# Side-chain swaps in an antibody Fv against YjgH

The target was the RutC family protein YjgH.

Target sequence: MKRAHIPPDIRAPFARYSHAVEIPAGHRLLFASGQLGIAADDRIPTDIEGQTTLCFENVKAILASAGMTMQDVVRINSYVTDRVHLPGYMRVRDGFISEPAPASTLMIVSGFAREDFLVEVEVVAAAP

Starting Fv, numbered sequentially along each chain: VH: QITLKESGPTLVKPTQTLTLTCTVSGFSLTKYDVNWIRQPPGKALEWLGVILPSDLKAYNAAFMSRLTITKDNSKNQVVLTMNNMDPVDTATYYCARENHEDGEYYFDYWGQGTLVTVSS VL: DIQMTQSPSSLSASVGDRVTITCKASQDVMRFVAWYQQKPGKAPKLLIYDTKNRNTGVPDRFSGSGYGTDFTFTISSLQPEDIATYFCQQYFFTPTTFGQGTKLEIK

Predicted complex (target, then binder):
Amino acid sequence: MKRAHIPPDIRAPFARYSHAVEIPAGHRLLFASGQLGIAADDRIPTDIEGQTTLCFENVKAILASAGMTMQDVVRINSYVTDRVHLPGYMRVRDGFISEPAPASTLMIVSGFAREDFLVEVEVVAAAP
Amino acid sequence: QITLKESGPTLVKPTQTLTLTCTVSGFSLTKYDVNWIRQPPGKALEWLGVILPSDLKAYNAAFMSRLTITKDNSKNQVVLTMNNMDPVDTATYYCARENHEDGEYYFDYWGQGTLVTVSS
Amino acid sequence: DIQMTQSPSSLSASVGDRVTITCKASQDVMRFVAWYQQKPGKAPKLLIYDTKNRNTGVPDRFSGSGYGTDFTFTISSLQPEDIATYFCQQYFFTPTTFGQGTKLEIK
């Protein structure tokens, strides 16, 4: 079983993330490519909630192809193009994640290859 | 004109299930988030949960075990179901619209609210 | 959950006075704060969003400022119709949370 770590001598997490997630020996690892907010038919929602939903639905589909679920996610790296997107990104993200919460990094970036994209999400997952 | 209106029972006995319906007009549930917020008499507002255009839901952890939010886009209705009501759940219940474009995650339009009293 | 602590809890002022209400967040919420007016028996009304932006139709006498954990709401020249309870909201963290309110009365 994966184990979350929250060292007592550093600031406690202020959102749904863990300071670390430790994976037991013998687990298989999945490294998913970053997912952008684009549907299979090339539709790109104009808003952060729509794009983030597509990112995580794509992540779910990738996990399912390996027999995994969001329960198996141990790390999320996230990139948004503007601070204005933070509440909407977090709203949608919190609807997909499971406890114990994954380790996380979020960065504000200047953009992606196409200007339509507002967000990108990449995950690492682990399962027995 | 944008409107939201809460409807349902105003009196509920302890342990019963509350069902409230929010009927919206002037905007599409396929484009806007709808939230449920309550206000106990003389106390601060408490956020209960939200349903997104995509049907994704987020709930306040304090209520998550007994709370369900659903919607029907074609009927312009959002439904709150809250199990196992207790006298401490006596409050005015509001539905409110939240715009998720341009980082606007505050409540720009509210229903009039409905007072729900929980007593034996 | 993030606690939003308002000061003062109640306040009495004269028409024309400058009124200031503060709100402190228990953690950094950046600029993601809104302010509401609520009259007795009525739903809240949005006045300020994103810390400082007035909602459509809100008079210029209402303003907001702050960043991080310390936020201020100001009525520059109090009017008789401003009798209400005022409260803040943070919307950076889930659950979104509200201040306890400041009851404003006119002398």
């Amino acid at each position: 079983m994966k184990r979350a770590h929250i060292p007592p001598d550093i600031r406690a997490p202020f959102a749904r993330y863990s300071h670390a997630v430790e994976i037991p020996a013998g687990h298989r690892l999945l490294f998913a490519s970053g997912q952008l907010g684009i549907a299979a038919d090339d539709r790109i929602p104009t808003d952060i909630e729509g794009q983030t939903t597509l990112c995580f639905e794509n992540v779910k589909a990738i996990l399912a192809s390996a027999g995994m679920t969001m329960q198996d996610v141990v790390r999320i790296n996230s990139y948004v193009t503007d601070r204005v997107h933070l509440p909407g990104y977090m709203r949608v993200r919190d609807g997909f994640i499971s406890e114990p919460a994954p380790a996380s990094t979020l960065m504000i970036v200047s953009g992606f290859a196409r200007e339509d994209f507002l967000v990108e999400v990449e995950v690492v997952a682990a399962a027995p | 004109q944008i409107t939201l209106k809460e409807s349902g029972p105003t009196l509920v006995k302890p342990t019963q299930t509350l069902t409230l319906t929010c009927t919206v007009s002037g905007f599409s549930l396929t484009k806007y988030d709808v939230n449920w917020i309550r206000q106990p008499p003389g106390k601060a507002l408490e956020w209960l949960g939200v349903i997104l255009p995509s049907d994704l839901k987020a709930y306040n952890a304090a209520f998550m075990s007994r709370l369900t939010i659903t919607k029907d886009n074609s009927k312009n209705q959002v439904v709150l179901t809250m199990n196992n009501m207790d006298p401490v759940d006596t409050a005015t219940y509001y539905c409110a619209r939240e715009n998720h474009e341009d980082g606007e995650y505050y409540f720009d339009y509210w229903g009039q609210g409905t007072l729900v009293t929980v007593s034996s | 959950d993030i606690q939003m602590t308002q000061s003062p809890s109640s306040l009495s002022a004269s028409v024309g006075d400058r009124v200031t209400i503060t709100c402190k967040a228990s953690q950094d919420v950046m600029r993601f704060v809104a302010w509401y007016q609520q009259k007795p028996g009525k739903a809240p009304k949005l006045l300020i969003y994103d810390t400082k932006n007035r909602n459509t139709g809100v008079p210029d006498r209402f303003s907001g400022s702050g960043y991080g954990t310390d936020f201020t709401f100001t009525i520059s020249s109090l009017q008789p119709e401003d009798i209400a309870t005022y409260f803040c909201q943070q919307y950076f963290f889930t659950p979104t949370t509200f201040g306890q309110g400041t009851k404003l009365e006119i002398k």

All structures and binding effects described here were inferred by computation rather than measured.

## Trial 1

VH E98W was predicted to weaken binding. In CDR-H3, Glu98 had formed a salt bridge with target Arg91, whereas the tryptophan variant could not be placed reliably. Trading that charge pair for a bulky neutral ring probably caused the loss.

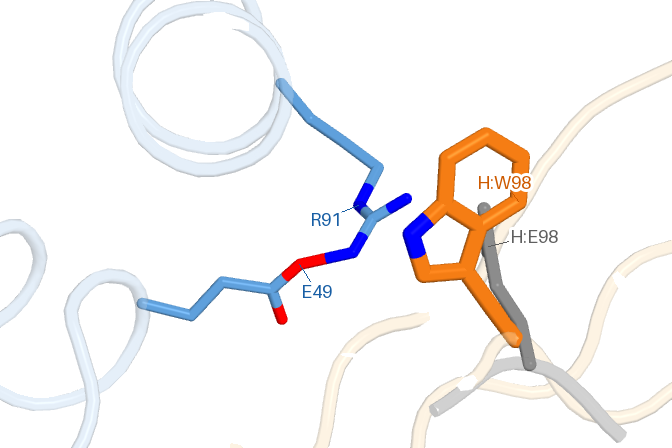
VH E98W near target Glu49 and Arg91, with the old side chain gray, the new one orange and target residues blue. These views use one predicted model apiece and draw its polar contacts as dashes; some don't hold up in repeat predictions, and the text doesn't count them.

## Trial 2

With VH D33K + VH E98A, computed binding went down sharply. Asp33, in CDR-H1, and Glu98 had both formed salt bridges with target Arg91. No dependable pose emerged, but removing both acids and putting a positive charge near the arginine was a plausible cause.

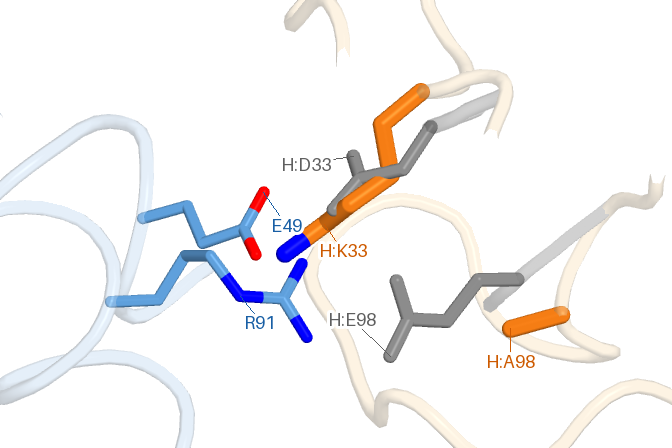
VH D33K + VH E98A, laid onto the earlier pose, beside target Glu49 and Arg91.

## Trial 3

VH A58V + VH D102G was expected to enhance affinity and became the best design so far. In CDR-H2, Ala58 had only grazed target Arg91, and the larger valine packed against it. Position 102 in CDR-H3 stayed at the fringe of target Val84, while VH His100 lost its hydrogen bond and packing with target Asp47. Closer packing or a more flexible loop may have helped; the pair did not separate them.

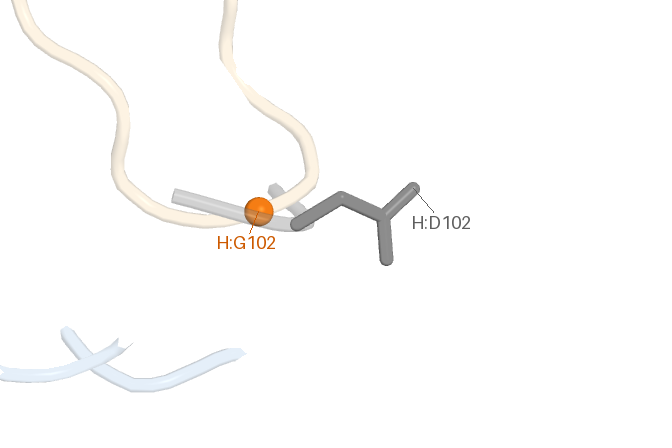
VH D102G, with no target residue close enough to draw.

## Trial 4

The predicted effect of VH L56K + VH G103S was strongly negative. Leu56, in CDR-H2, had rested on target Val92, Gly95 and Phe96, and Gly103, in CDR-H3, had brushed target Ile48, Val84 and Gly88. The new pose was uncertain, though a charged lysine seemed a poor match for the leucine's nonpolar patch.

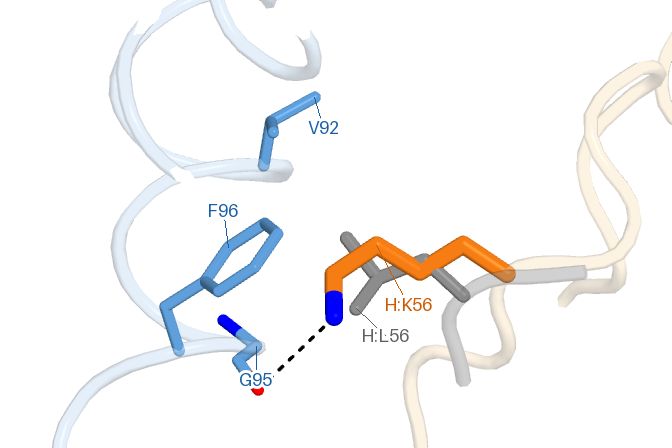
VH L56K with target Val92, Gly95 and Phe96.

## Trial 5

VH P53T + VL F32Y was inferior by the score. Pro53, in CDR-H2, had lightly touched target Glu49, while threonine made no lasting contact. In CDR-L1, Tyr32 kept the phenylalanine's packing on target Pro87 and added a hydrogen bond to the backbone of target Arg83. These contacts did not readily explain the decline.

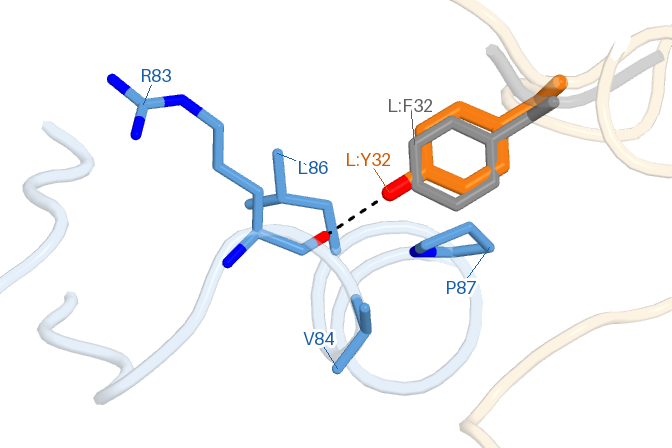
VL F32Y among target Arg83, Val84, Leu86 and Pro87.

## Trial 6

VH L56Y + VH G103K was expected to reduce affinity greatly, and the variant had no trustworthy pose. Tyrosine may have been too bulky for the leucine's place on target Val92, Gly95 and Phe96. Alternatively, lysine may have fitted poorly where glycine had skimmed target Ile48, Val84 and Gly88.

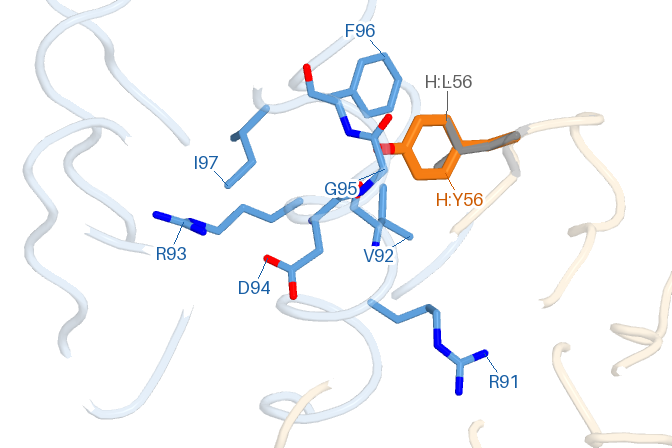
VH L56Y, laid onto the earlier pose, along target Arg91 through Ile97.

## Trial 7

For VH L52Y + VL F92W, computed binding fell steeply. Leu52, in CDR-H2, had packed against target Glu49, and Phe92, in CDR-L3, against target Leu86. The new contacts could not be modelled with confidence. Both swaps enlarged side chains already touching the target, so either might have caused crowding.

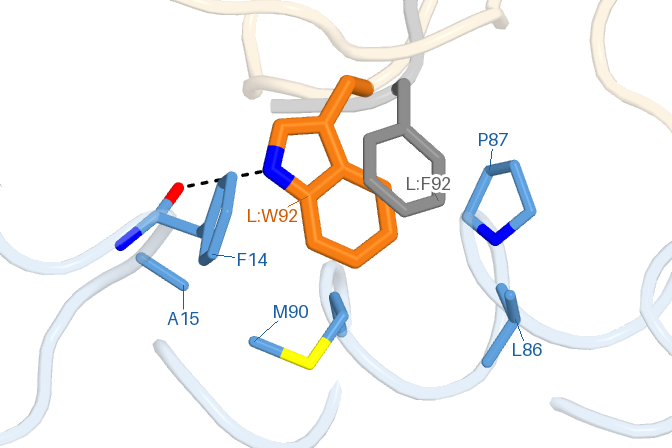
VL F92W with target Phe14, Ala15, Leu86, Pro87 and Met90.

## Trial 8

On its own, VL F32Y was predicted to weaken binding. The ring lay against target Pro87 before and after, this time without a hydrogen bond. The hydroxyl may have been costly to shield from water, and could also have contributed to the decline in trial 5.

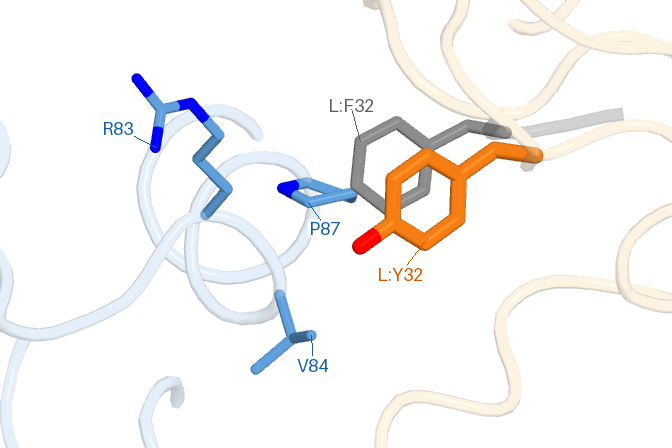
VL F32Y beside target Arg83, Val84 and Pro87.

## Trial 9

VL Y91L had a positive predicted effect and was carried forward. Both residues at this CDR-L3 position made only glancing contact with target Pro87, so the benefit was probably indirect. VH His100 gained packing on target Asp47 and Glu49, and VH Tyr105 gained a hydrogen bond to the backbone of target Gly88. VH Glu98 no longer sat near the like charge of target Glu49, although VH Val50 lost its packing on target Arg91.

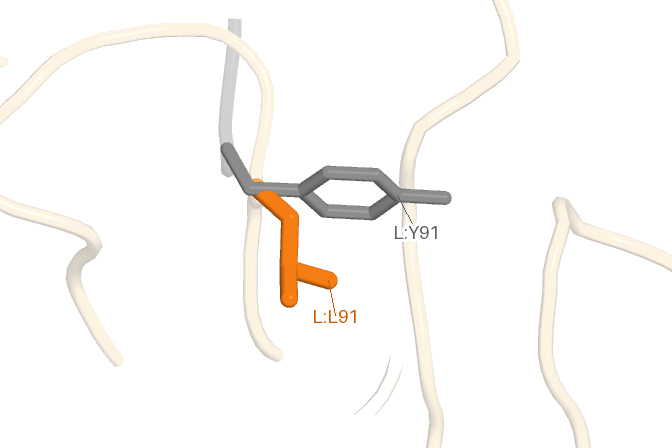
VL Y91L, with no target residue near enough to show.

## Trial 10

VH V58A + VL L91W was inferior by the score to the best design so far. Val58 had by now only skirted target Arg91 and Gly95, and alanine packed against Arg91. Trp91 lay more closely on target Pro87 than leucine had. However, VH Glu98 again approached target Glu49, suggesting that a large ring at VL 91 encouraged this repulsive arrangement.

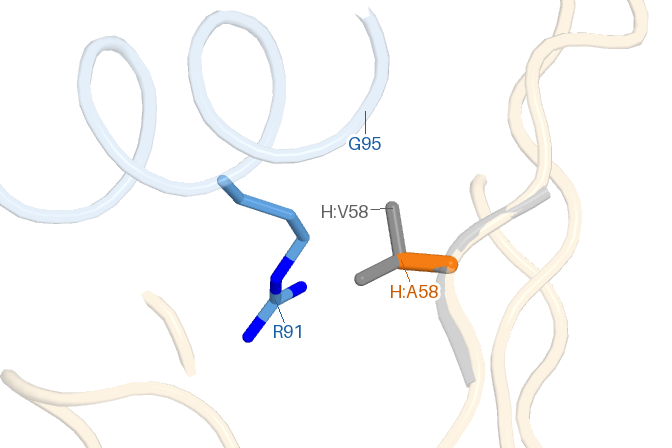
VH V58A next to target Arg91 and Gly95.

## Trial 11

With VH H100T + VH G103D, computed binding went up, and both swaps were kept. His100 had packed on target Asp47 and Glu49; threonine retained only the Glu49 contact. Where Gly103 had merely grazed target Val84, aspartate packed against Val84 and His85 and hydrogen-bonded to the histidine. That pairing was a plausible source of the gain, although neither swap was tried alone.

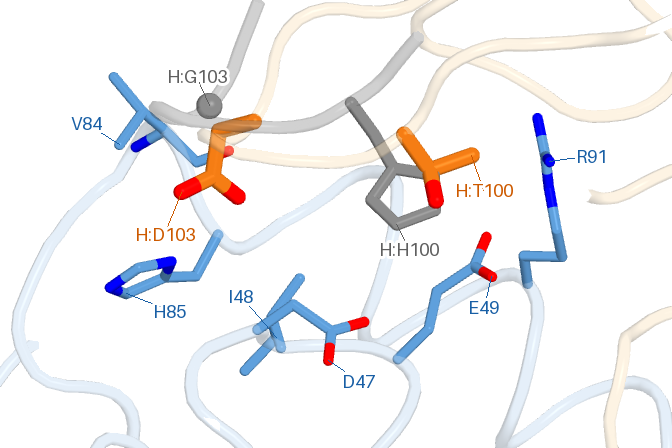
VH H100T + VH G103D with target Asp47, Ile48, Glu49, Val84, His85 and Arg91.

## Trial 12

VH V58T was expected to reduce affinity. Valine had packed against target Arg91 in the best design so far, and the similarly sized threonine instead hydrogen-bonded to that residue's backbone. Nonpolar contact was apparently worth more here than the polar bond.

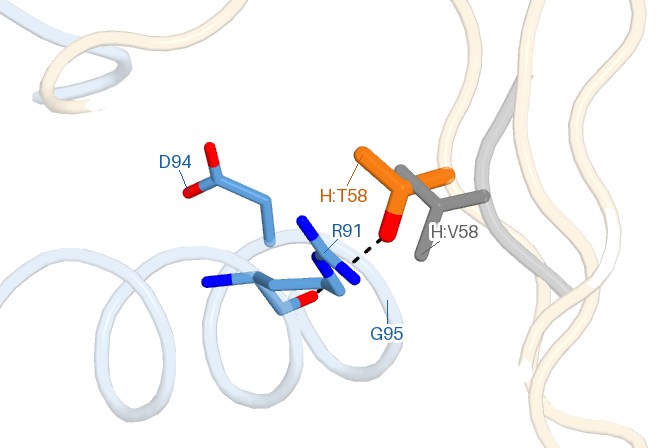
VH V58T near target Arg91, Asp94 and Gly95.

## Trial 13

VH S54Y + VL F92W was predicted to weaken binding greatly, and the pose shifted. Ser54, in CDR-H2, had brushed target Thr53; tyrosine hydrogen-bonded to target Asp47 and lay on Gly50. Phe92 had packed on target Leu86 and Pro87, whereas tryptophan met Leu86 and Met90 and hydrogen-bonded to the backbone of target Phe14.

Other contacts appeared, including a salt bridge from VL Asp28 to target Arg11. They apparently did not make up for the lost packing of VH Val58 and Thr100, or the lost bond from VH Tyr105 to target Gly88.

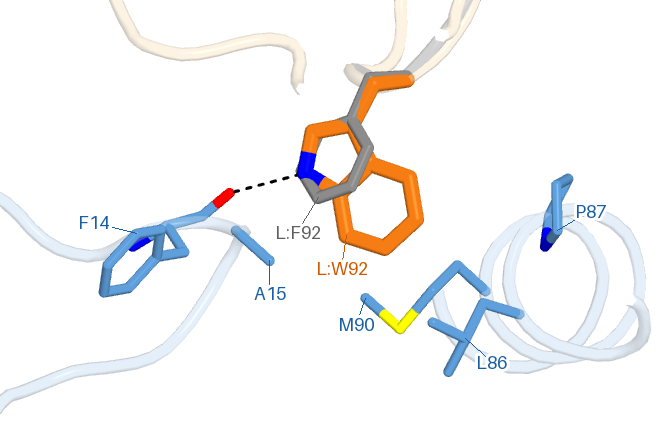
VL F92W, with the old binder laid onto the new pose, near target Phe14, Ala15, Leu86, Pro87 and Met90.

## Trial 14

VH V50P + VH S54T had a strongly negative predicted effect. Thr54 packed more closely on target Thr53 than serine had, but Pro50 lost the valine's faint contact with target Arg91. VH Leu52 and Thr100 both came away from target Glu49. Proline may have distorted the strand at the start of CDR-H2.

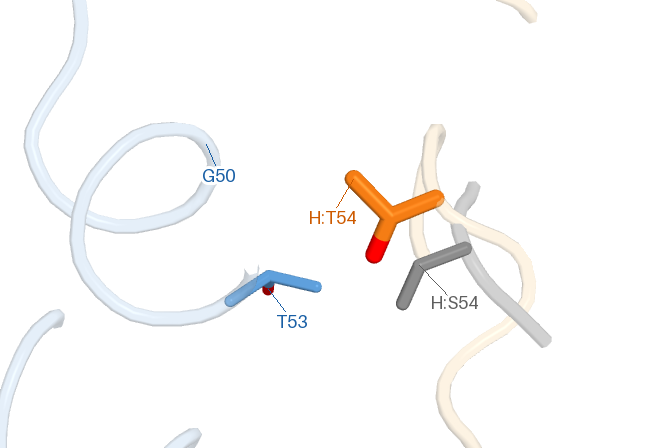
VH S54T beside target Gly50 and Thr53.

## Trial 15

After VH E98G + VH Y105H, computed binding went down. Glycine gave up the salt bridge to target Arg91. His105 kept the tyrosine's contact with target Pro87 but lost its packing and backbone hydrogen bond at Gly88. VH Leu52 and Thr100 also left target Glu49, so either CDR-H3 swap could have been costly.

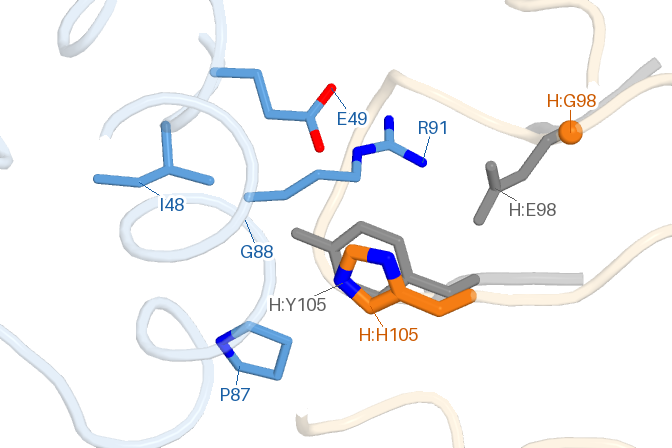
VH E98G + VH Y105H with target Ile48, Glu49, Pro87, Gly88 and Arg91.

## Trial 16

VH D103Y was expected to reduce affinity. Tyrosine kept the packing on target Val84 and His85 and reached Ile48, but lacked the aspartate's hydrogen bond to His85. Packing was also lost between VH Thr100 and target Glu49, VH Tyr105 and target Gly88, and VL Phe32 and target Val84. The larger ring probably displaced its neighbors.

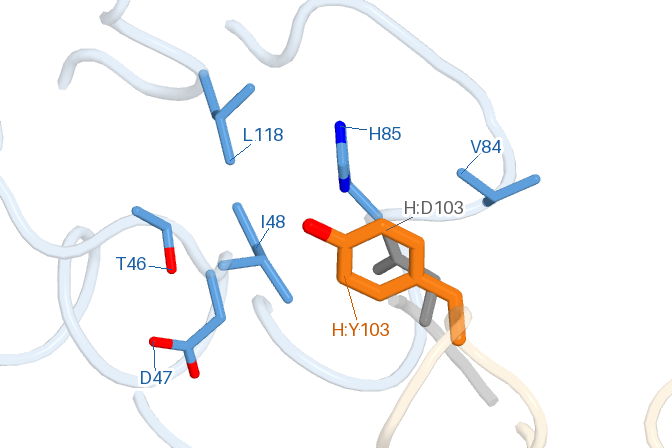
VH D103Y among target Thr46, Asp47, Ile48, Val84, His85 and Leu118.

## Final design

The overall best came from trial 11 and carried VH A58V + VH H100T + VH D102G + VH G103D + VL Y91L. It was far superior to the start by the score, and its interface was predicted with confidence.

Final Fv: VH: QITLKESGPTLVKPTQTLTLTCTVSGFSLTKYDVNWIRQPPGKALEWLGVILPSDLKVYNAAFMSRLTITKDNSKNQVVLTMNNMDPVDTATYYCARENTEGDEYYFDYWGQGTLVTVSS VL: DIQMTQSPSSLSASVGDRVTITCKASQDVMRFVAWYQQKPGKAPKLLIYDTKNRNTGVPDRFSGSGYGTDFTFTISSLQPEDIATYFCQQLFFTPTTFGQGTKLEIK

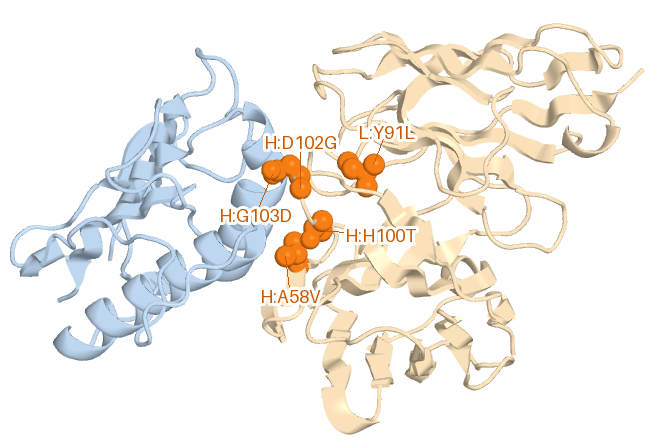
The final complex, with the target pale blue, the binder pale orange and side chains that differ from the start as orange spheres.

## What YjgH wanted from a binder

The predictions favored acids at VH 33 and 98 to pair with target Arg91, and a nonpolar valine at VH 58 alongside it. In CDR-H3, they favored a compact hydrogen-bonding residue, Asp103, facing target His85, and Tyr105 reaching the backbone of target Gly88. Nonpolar side chains supplied much of the remaining contact: VH Leu56 on target Val92, Gly95 and Phe96, VH Leu52 on target Glu49, and VL Phe32 and Phe92 across target Val84, Leu86 and Pro87. At VL 91, leucine was preferred to an aromatic ring.

Single swaps argued against adding a hydroxyl at VH 58 or VL 32, and against bulky rings at VH 98 or 103. Paired swaps, where blame was less certain, argued against lysine at VH 33, replacing VH Leu56, proline at VH 50, and larger residues at VH 52 or VL 92. New hydrogen bonds did not by themselves raise predicted affinity, particularly when established packing was lost.